User: The target is an animal protein-serine/threonine phosphatase, possibly just one domain of it, and the binder is an antibody Fv.

Target sequence: MALFRDMVSITEHLYLSSGAAACNKPKLNSRGITCIINATTNLPDPNIPGVEHVRVPVNDVPHSQLSAHFDGVCDKIESVQNQGGRTLVHCVGGISRSSALCLAYLMKHKKMTLEEAHTHVKARRPFIRPNIGFWRQLIEYEKTLYKKNSVTIIESNIGPILSVYEKETQGMMW

Starting design: VH: QVQLVQSGAEVKKPGASVKVSCKASGYTLTVFAIHWVRQAPGQGLEWMGYINFSKGTTKYNEKFRGKATMTSDTSASTAYMELSSLRSDDTAVYYCARIEPLERYTFYWGQGTTVTVSS VL: DIVMTQSPSTLSASVGDRVTITCKASQDIYEILAWYQQKPGKAPKLLISDASRLQSGVPSRFSGSGSGTEFTLTISSLQPDDFATYFCQQFRRLPWTFGQGTKLEIK

Backbone model:
């Protein structure tokens, strides 16, 4: 829905947004953000007193190695929480790179399966959609963490689809 | 790279039939559906139906049931659409198209085949 | 069938203008909408899929937004090559249905 808040709470200590919303200093302050994780190559890290910046310099393309950053980002979010702070994760649109990092965090530190993490984040920001490369990386990360997978690529009448998208494609398929 | 290449323009008389081809190349196509869409002169686009290569199943827009017959030849990576009992109002450009769902629904379109029905 | 209603039907604009074309679906299509550009005698060119994903090779002055039932295509600074007809398409459900088109003309 176009009416969703651009900066949304994923947990009490983790927020997800677009790059535009990540520049809203009054909102950052009101939400108690003490760490911003910038998952872009091209958006600035403005100097905000009391706010630490972490850059994850990847492009939103399937061959970007976002998973190389999963453990470091996940542990940073958890560390900020343990220090009493809150983390905002953003990219340009808050759709692909930043949502994938949130999914990885929920798997690693909140003990969710990838399917559970996706349901959790999608309910809060309905238009999230990691690119297919990031989905493959998240699927592999889940296998590393739990030795099983809750999200798979399945066959359909319109071709292979991710299992989490089966419901939205039912009217496309027979 | 995925490509859909259609057969050339056709001029037909009323009552004849025409078979348009759509050859697919590039990434794995045998599990995908090929859709057919038409555009009559000066008008918008209109979905006609699809054929699923791997299952051979078809679905038709009811408007074109009995007019269009969709088939495929998986060994040639080619989909066909035959239009029967042609009338002047079947004059249109006919496109084949497919959707790639894993890439956030990228569409690939053929270049179009102009079918002209004139008496 | 899901009815796609575009507005305006015709739009006159000058080079450098910002233009916005809207498309309304008769029922919820999530973000499952594409925008096309079509010039006379040519096949439709996909500009945007999934409501906002710009296709490779499409200039960054094009953008799409919306979800649910209301969608927009925006051209931030109109160029001479942009005078064409624009269509939205829903593909959430079969049959695919298309907007009636918006003809963008030079003022």
């Amino acid at each position: 829905m176009a009416l969703f808040r651009d900066m949304v709470s994923i947990t009490e200590h983790l927020y997800l947004s677009s790059g535009a919303a990540a520049c809203n200093k009054p909102k950052l302050n009101s939400r108690g953000i003490t760490c911003i994780i910038n998952a872009t190559t091209n958006l600035p890290d403005p100097n905000i007193p009391g706010v630490e910046h972490v850059r994850v310099p990847v492009n939103d393309v399937p061959h970007s190695q976002l998973s190389a950053h999963f453990d470091g980002v996940c542990d940073k979010i958890e560390s900020v929480q343990n220090q009493g702070g809150r983390t905002l994760v953003h990219c340009v649109g808050g759709i692909s790179r930043s949502s994938a990092l949130c999914l990885a965090y929920l798997m690693k530190h909140k003990k969710m399966t990838l399917e559970e993490a996706h349901t959790h984040v999608k309910a809060r920001r309905p238009f999230i959609r990691p690119n297919i490369g990031f989905w493959r990386q998240l699927i592999e990360y889940e296998k590393t963490l739990y030795k099983k997978n809750s999200v798979t690529i399945i066959e359909s009448n319109i071709g292979p689809i991710l299992s989490v998208y089966e419901k939205e494609t039912q009217g496309m398929m027979w | 790279q995925v490509q859909l290449v259609q057969s050339g323009a056709e001029v037909k008389k009323p009552g004849a039939s025409v078979k348009v081809s759509c050859k697919a190349s590039g990434y794995t196509l045998t599990v995908f559906a090929i859709h057919w869409v038409r555009q009559a002169p000066g008008q918008g686009l209109e979905w006609m139906g699809y054929i699923n290569f791997s299952k051979g199943t078809t679905k038709y827009n009811e408007k074109f049931r009995g007019k269009a017959t969709m088939t495929s030849d998986t060994s040639a990576s080619t989909a066909y659409m035959e239009l029967s009992s042609l009338r002047s109002d079947d004059t249109a450009v006919y496109y084949c198209a497919r959707i790639e769902p894993l890439e956030r629904y990228t569409f690939y379109w053929g270049q179009g085949t102009t079918v002209t029905v004139s008496s | 069938d899901i009815v796609m209603t575009q507005s305006p039907s015709t739009l006159s604009a000058s080079v450098g203008d910002r233009v916005t074309i809207t498309c309304k679906a008769s029922q919820d299509i999530y973000e499952i909408l594409a925008w096309y550009q079509q010039k006379p005698g040519k096949a439709p060119k996909l500009l945007i899929s999934d409501a906002s994903r710009l296709q490779s090779g499409v200039p960054s002055r094009f953008s799409g937004s919306g979800s649910g039932t209301e969608f927009t295509l925006t051209i931030s600074s109109l160029q001479p090559d942009d005078f064409a007809t624009y269509f939205c398409q829903q593909f959430r459900r079969l049959p695919w249905t298309f907007g009636q088109g918006t003809k963008l003309e030079i003022k």

Which site is involved?

Model: The site is mostly loops, taking in target D60, I95, the stretch around R129 and much of the region from I153 to W174. Numbering runs sequentially along each chain, without an antibody scheme. All structures and outcomes here are computed, with no assay behind them.

User: What happens with heavy-chain A to H at position 33 plus E to F at position 103?

Model: The pair is predicted to be damaging relative to the start. It enlarges a small CDR-H1 residue and swaps a CDR-H3 acid for an aromatic ring. Neither design is placed reliably on the target, so contacts cannot explain the loss.

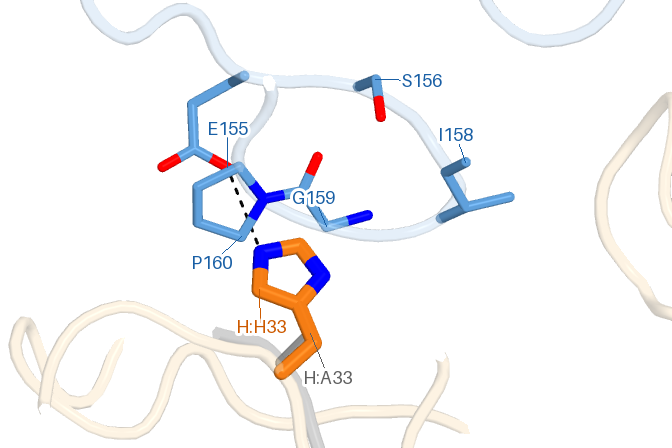
Heavy-chain A to H at position 33, old binder overlaid on the new pose, with the old side chain gray, the new orange, and target E155, S156, I158, G159 and P160 blue. The close-ups each come from a single predicted structure, whose polar contacts are dashed; some don't hold up in repeat predictions, and the text doesn't count them.

User: And heavy-chain K to S at position 55?

Model: It is predicted to be tolerated, ranking about level with the start, which remains the best design so far. The CDR-H2 lysine has no dependable placement, and the small, neutral serine makes no consistent target contact.

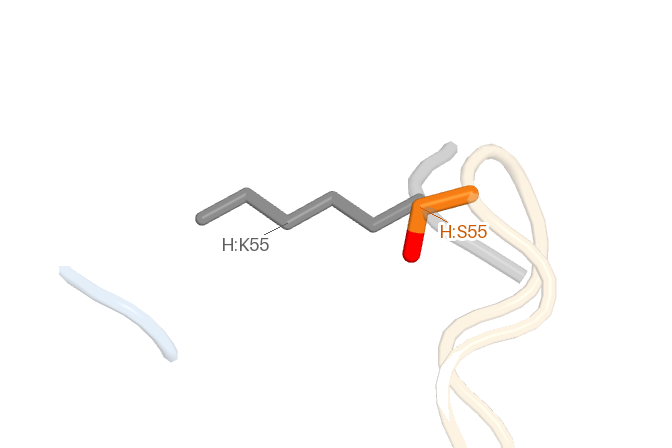
Heavy-chain K to S at position 55, old binder overlaid on the new pose, with no target residue close enough to draw.

User: What about heavy-chain A to L at position 33 with L to D at position 102?

Model: This comes out behind the start in the prediction. CDR-H1 gains bulk while CDR-H3 trades a hydrophobic side chain for a charge. The docking is uncertain before and after, and either mutation could be responsible.

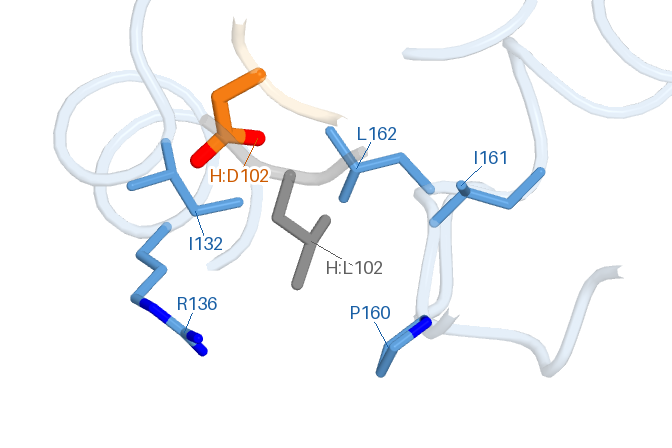
Heavy-chain L to D at position 102, with target I132, R136, P160, I161 and L162.

User: How does light-chain R to Y at position 53 fare?

Model: It brings a large predicted gain and becomes the best design so far. The CDR-L2 arginine has no reliable placement, and the tyrosine has no stable target contact in this model. Removing a positive charge may help, but direct contacts do not explain the gain.

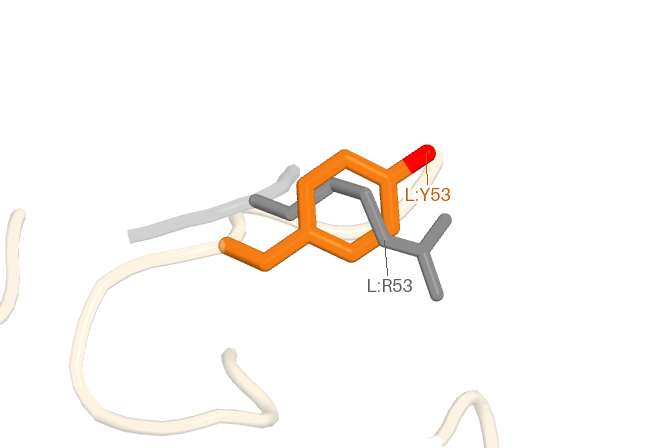
Light-chain R to Y at position 53, with no target residue near enough to show.

User: On that background, what does light-chain D to T at position 50 do?

Model: It is computed to be favorable and is carried forward. The CDR-L2 aspartate forms a salt bridge with target R129, whereas threonine simply rests against it. Meanwhile, heavy-chain R104 exchanges a like-charge encounter with R129 for a hydrogen bond to its backbone, a salt bridge with target D60 and contact with target N131. That rearrangement plausibly outweighs losing both the original salt bridge and the contact of light-chain F91 with target M172.

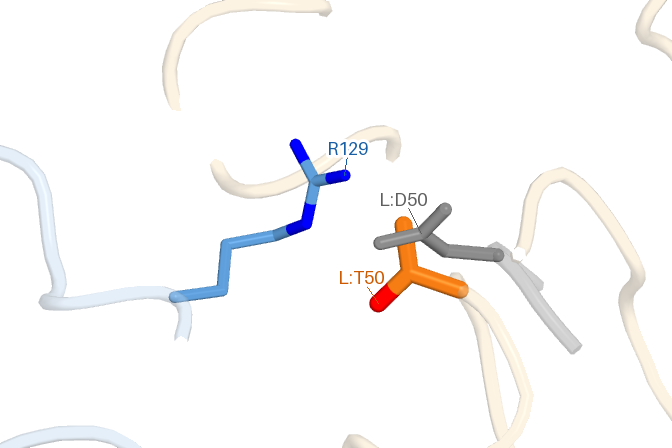
Light-chain D to T at position 50, with target R129.

User: What about light-chain L to F at position 94?

Model: The prediction is essentially unchanged, so leucine stays. In CDR-L3 it lies against target M172, M173 and W174, with its backbone hydrogen-bonding to G171 and W174. The bulkier phenylalanine keeps only M172. New contacts elsewhere, including heavy-chain I99 against target I158, may compensate.

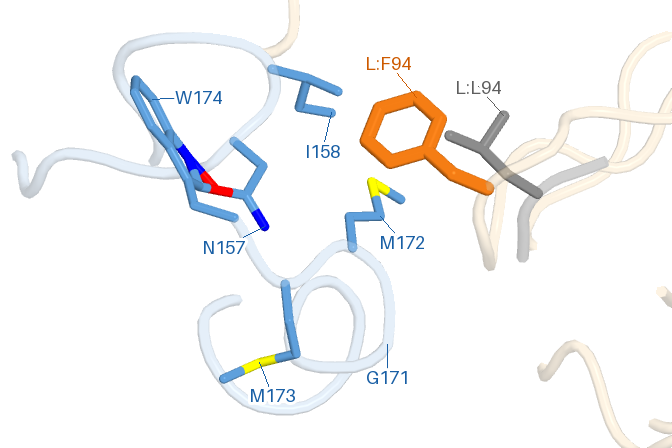
Light-chain L to F at position 94, with target G171, M172, M173 and W174.

User: And light-chain Y to R at position 30 together with S to Y at position 52?

Model: The pair comes out ahead in the prediction, and both are kept. In CDR-L1, tyrosine's packing against target E168 gives way to an arginine that only grazes K167 and E168. In CDR-L2, serine brushes target I95, while the new tyrosine has no lasting contact.

The pose shifts, bringing heavy-chain F32, A33 and H35 against target W174 at the expense of some other contacts along that tail. Enclosing the large indole ring may help, but neither mutation can be credited alone.

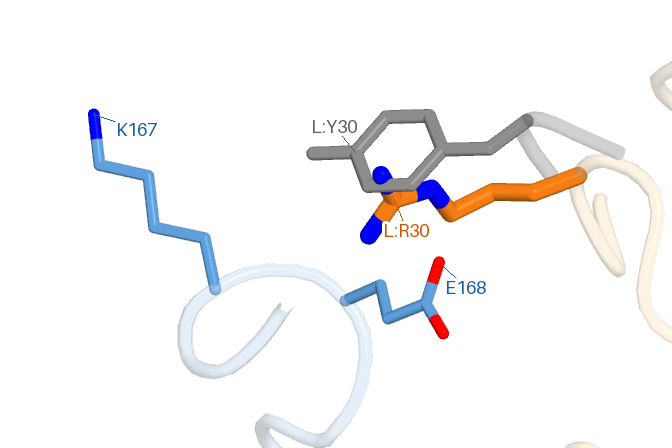
Light-chain Y to R at position 30, with target K167 and E168.

User: What if the light chain then takes R to S at position 30?

Model: Serine is predicted to be tolerated, with no clear gain, so arginine stays. The glancing contacts with target K167 and E168 disappear. Heavy-chain F32, A33 and H35 leave target W174, while heavy-chain Y50, K59 and Y105 regain target M173, W174 and M172, respectively. This suggests that the arginine is dispensable and that the tail can be held in more than one way.

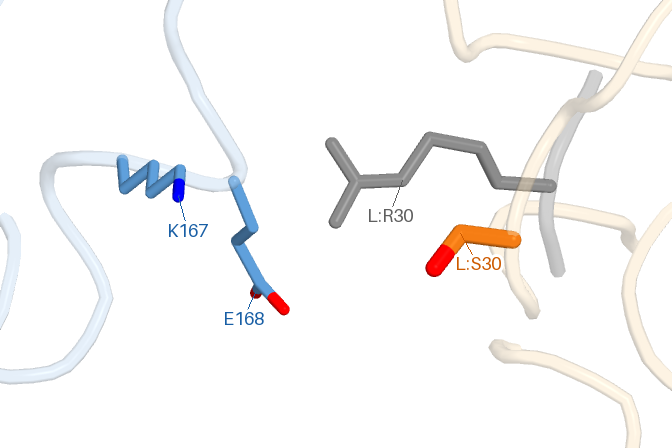
Light-chain R to S at position 30, with target K167 and E168.

User: How about heavy-chain F to M at position 32 plus Y to K at position 105?

Model: That is a large predicted loss against the best design so far. In CDR-H1, F32 covers target N157, I158, G159 and W174. In CDR-H3, Y105 lies against target I158 and hydrogen-bonds to E168. With flexible chains replacing both rings, the binder has no trustworthy pose. Lost aromatic packing is a likely cause, though the trial cannot divide the blame.

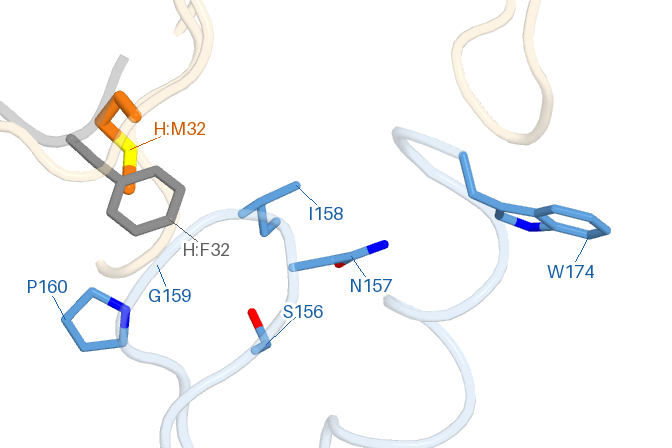
Heavy-chain F to M at position 32, with target N157, I158, G159 and W174.

User: What does heavy-chain L to F at position 102 do?

Model: It is predicted to be severely damaging. This CDR-H3 leucine nestles among target I132, I153, P160, I161 and L162. Phenylalanine reaches the same hydrophobic patch but misses L162, and heavy-chain F32 loses target N157 and W174. The patch probably suits a branched aliphatic shape better than a broad, flat ring.

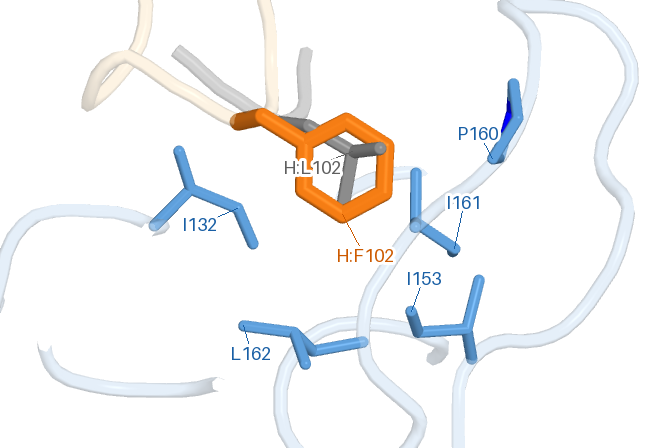
Heavy-chain L to F at position 102, with target I132, I153, P160, I161 and L162.

User: And next door, heavy-chain P to S at position 101?

Model: Serine is computed to be unfavorable. Proline sits against target I158 and I161. Serine keeps I158 and hydrogen-bonds to the backbone of target P160, but gives up I161. The new bond apparently cannot replace proline's nonpolar surface or its restraint on CDR-H3.

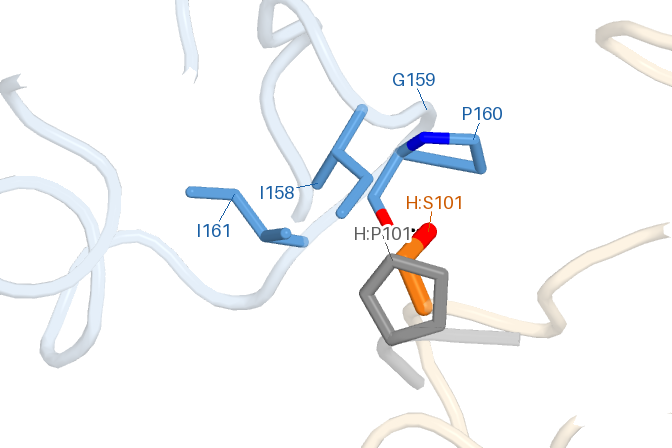
Heavy-chain P to S at position 101, with target I158, G159, P160 and I161.

User: What about heavy-chain P to V at position 101?

Model: Valine also comes out behind in the prediction, so proline stays. It preserves contact with target I158 and I161, so hydrophobic contact alone seems insufficient. As with serine, heavy-chain F32, A33 and H35 part from target W174. Both results fit the idea that proline's ring sets the loop's shape.

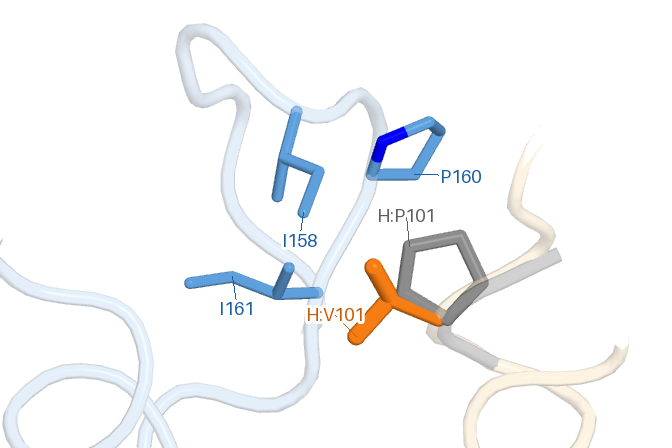
Heavy-chain P to V at position 101, with target I158, P160 and I161.

User: What follows from heavy-chain R to I at position 104 with Y to R at position 105?

Model: A large predicted loss follows. Isoleucine touches target R129 and M172 but cannot reproduce arginine's salt bridge to D60, and the hydrogen bond to the R129 backbone goes too. The new arginine at 105 takes up that backbone bond, abandoning tyrosine's contacts with target I158 and E168, and the pose shifts. Losing the links to both target acids may explain this, though the mutations are not separated.

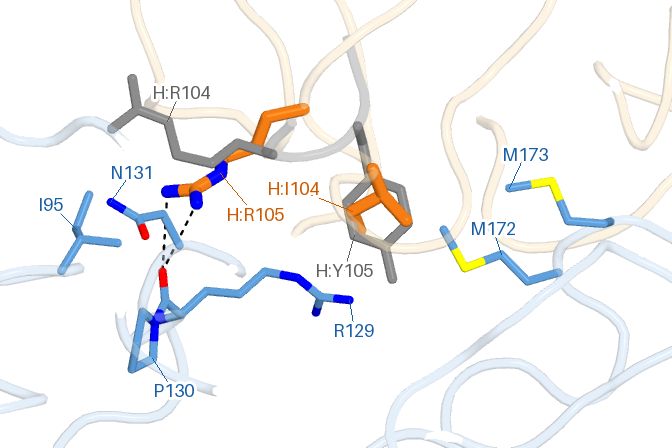
Heavy-chain R to I at position 104 and Y to R at position 105, old binder overlaid on the new pose, with target I95, R129, N131 and M172.

User: How does light-chain R to H at position 93 compare?

Model: It comes out about even in the prediction and is not kept. The CDR-L3 arginine hydrogen-bonds to the backbone of target G171, while histidine finds no regular partner. That bond seems to contribute little.

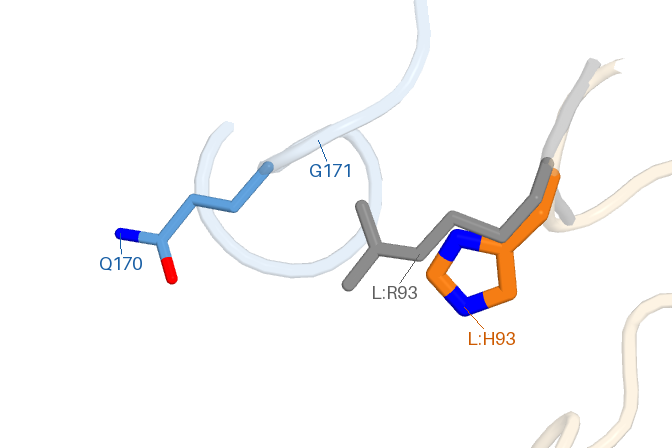
Light-chain R to H at position 93, with target Q170 and G171.

User: And heavy-chain P to F at position 101 with Y to K at position 105?

Model: Together they are computed to be strongly unfavorable. Phenylalanine retains target I158 and I161 and adds T169, M172 and M173. Lysine replaces tyrosine's hydrogen bond to target E168 with a salt bridge, but loses I158 and approaches the positively charged target R129. Repulsion or altered loop geometry could outweigh the added contacts.

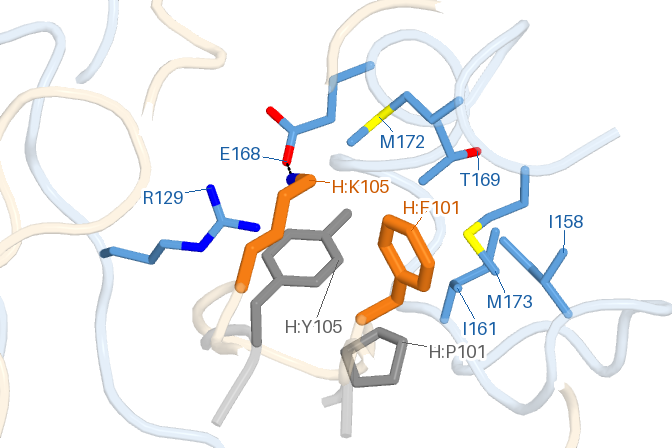
Heavy-chain P to F at position 101 and Y to K at position 105, with target R129, I158, I161, E168 and M172.

User: Which design is best overall?

Model: It carries four light-chain mutations: Y to R at position 30, D to T at position 50, S to Y at position 52 and R to Y at position 53. It comes out far ahead of the start in the prediction, with a confidently modelled interface.

Its sequence: VH: QVQLVQSGAEVKKPGASVKVSCKASGYTLTVFAIHWVRQAPGQGLEWMGYINFSKGTTKYNEKFRGKATMTSDTSASTAYMELSSLRSDDTAVYYCARIEPLERYTFYWGQGTTVTVSS VL: DIVMTQSPSTLSASVGDRVTITCKASQDIREILAWYQQKPGKAPKLLISTAYYLQSGVPSRFSGSGSGTEFTLTISSLQPDDFATYFCQQFRRLPWTFGQGTKLEIK

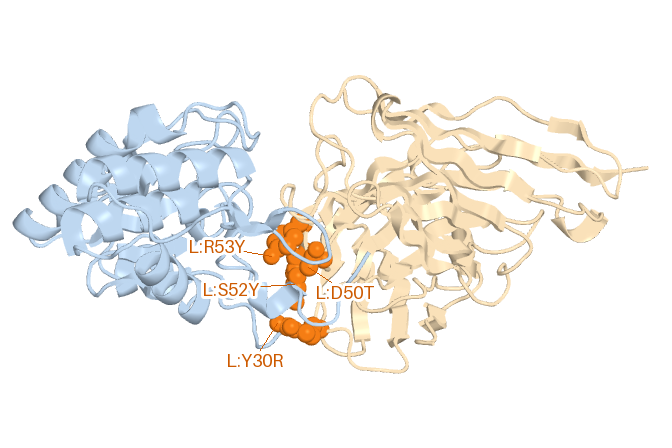
The whole final complex, target pale blue and binder pale orange, with side chains that differ from the start as orange spheres.

User: What does this target want from a binder?

Model: The predictions favor an interface centered on heavy-chain CDR-H3: rigid P101 against target I158 and I161, aliphatic L102 in the hydrophobic patch, positive R104 reaching target D60, and aromatic Y105 hydrogen-bonding to target E168. Heavy-chain F32, A33, H35, Y50 and I99 join light-chain W96 around target W174, though that arrangement has some latitude.

On the light chain, they favor neutral residues near target R129: threonine at 50 and tyrosine at 53, which in the final model lies against target I95 and R129. Light-chain positions 30, 93 and 94 appear more forgiving.

They disfavor replacing heavy-chain P101 or putting phenylalanine at heavy-chain 102. Variants with a positive charge at heavy-chain 105, or without heavy-chain F32 or R104, also fall far behind, although that evidence comes only from paired mutations.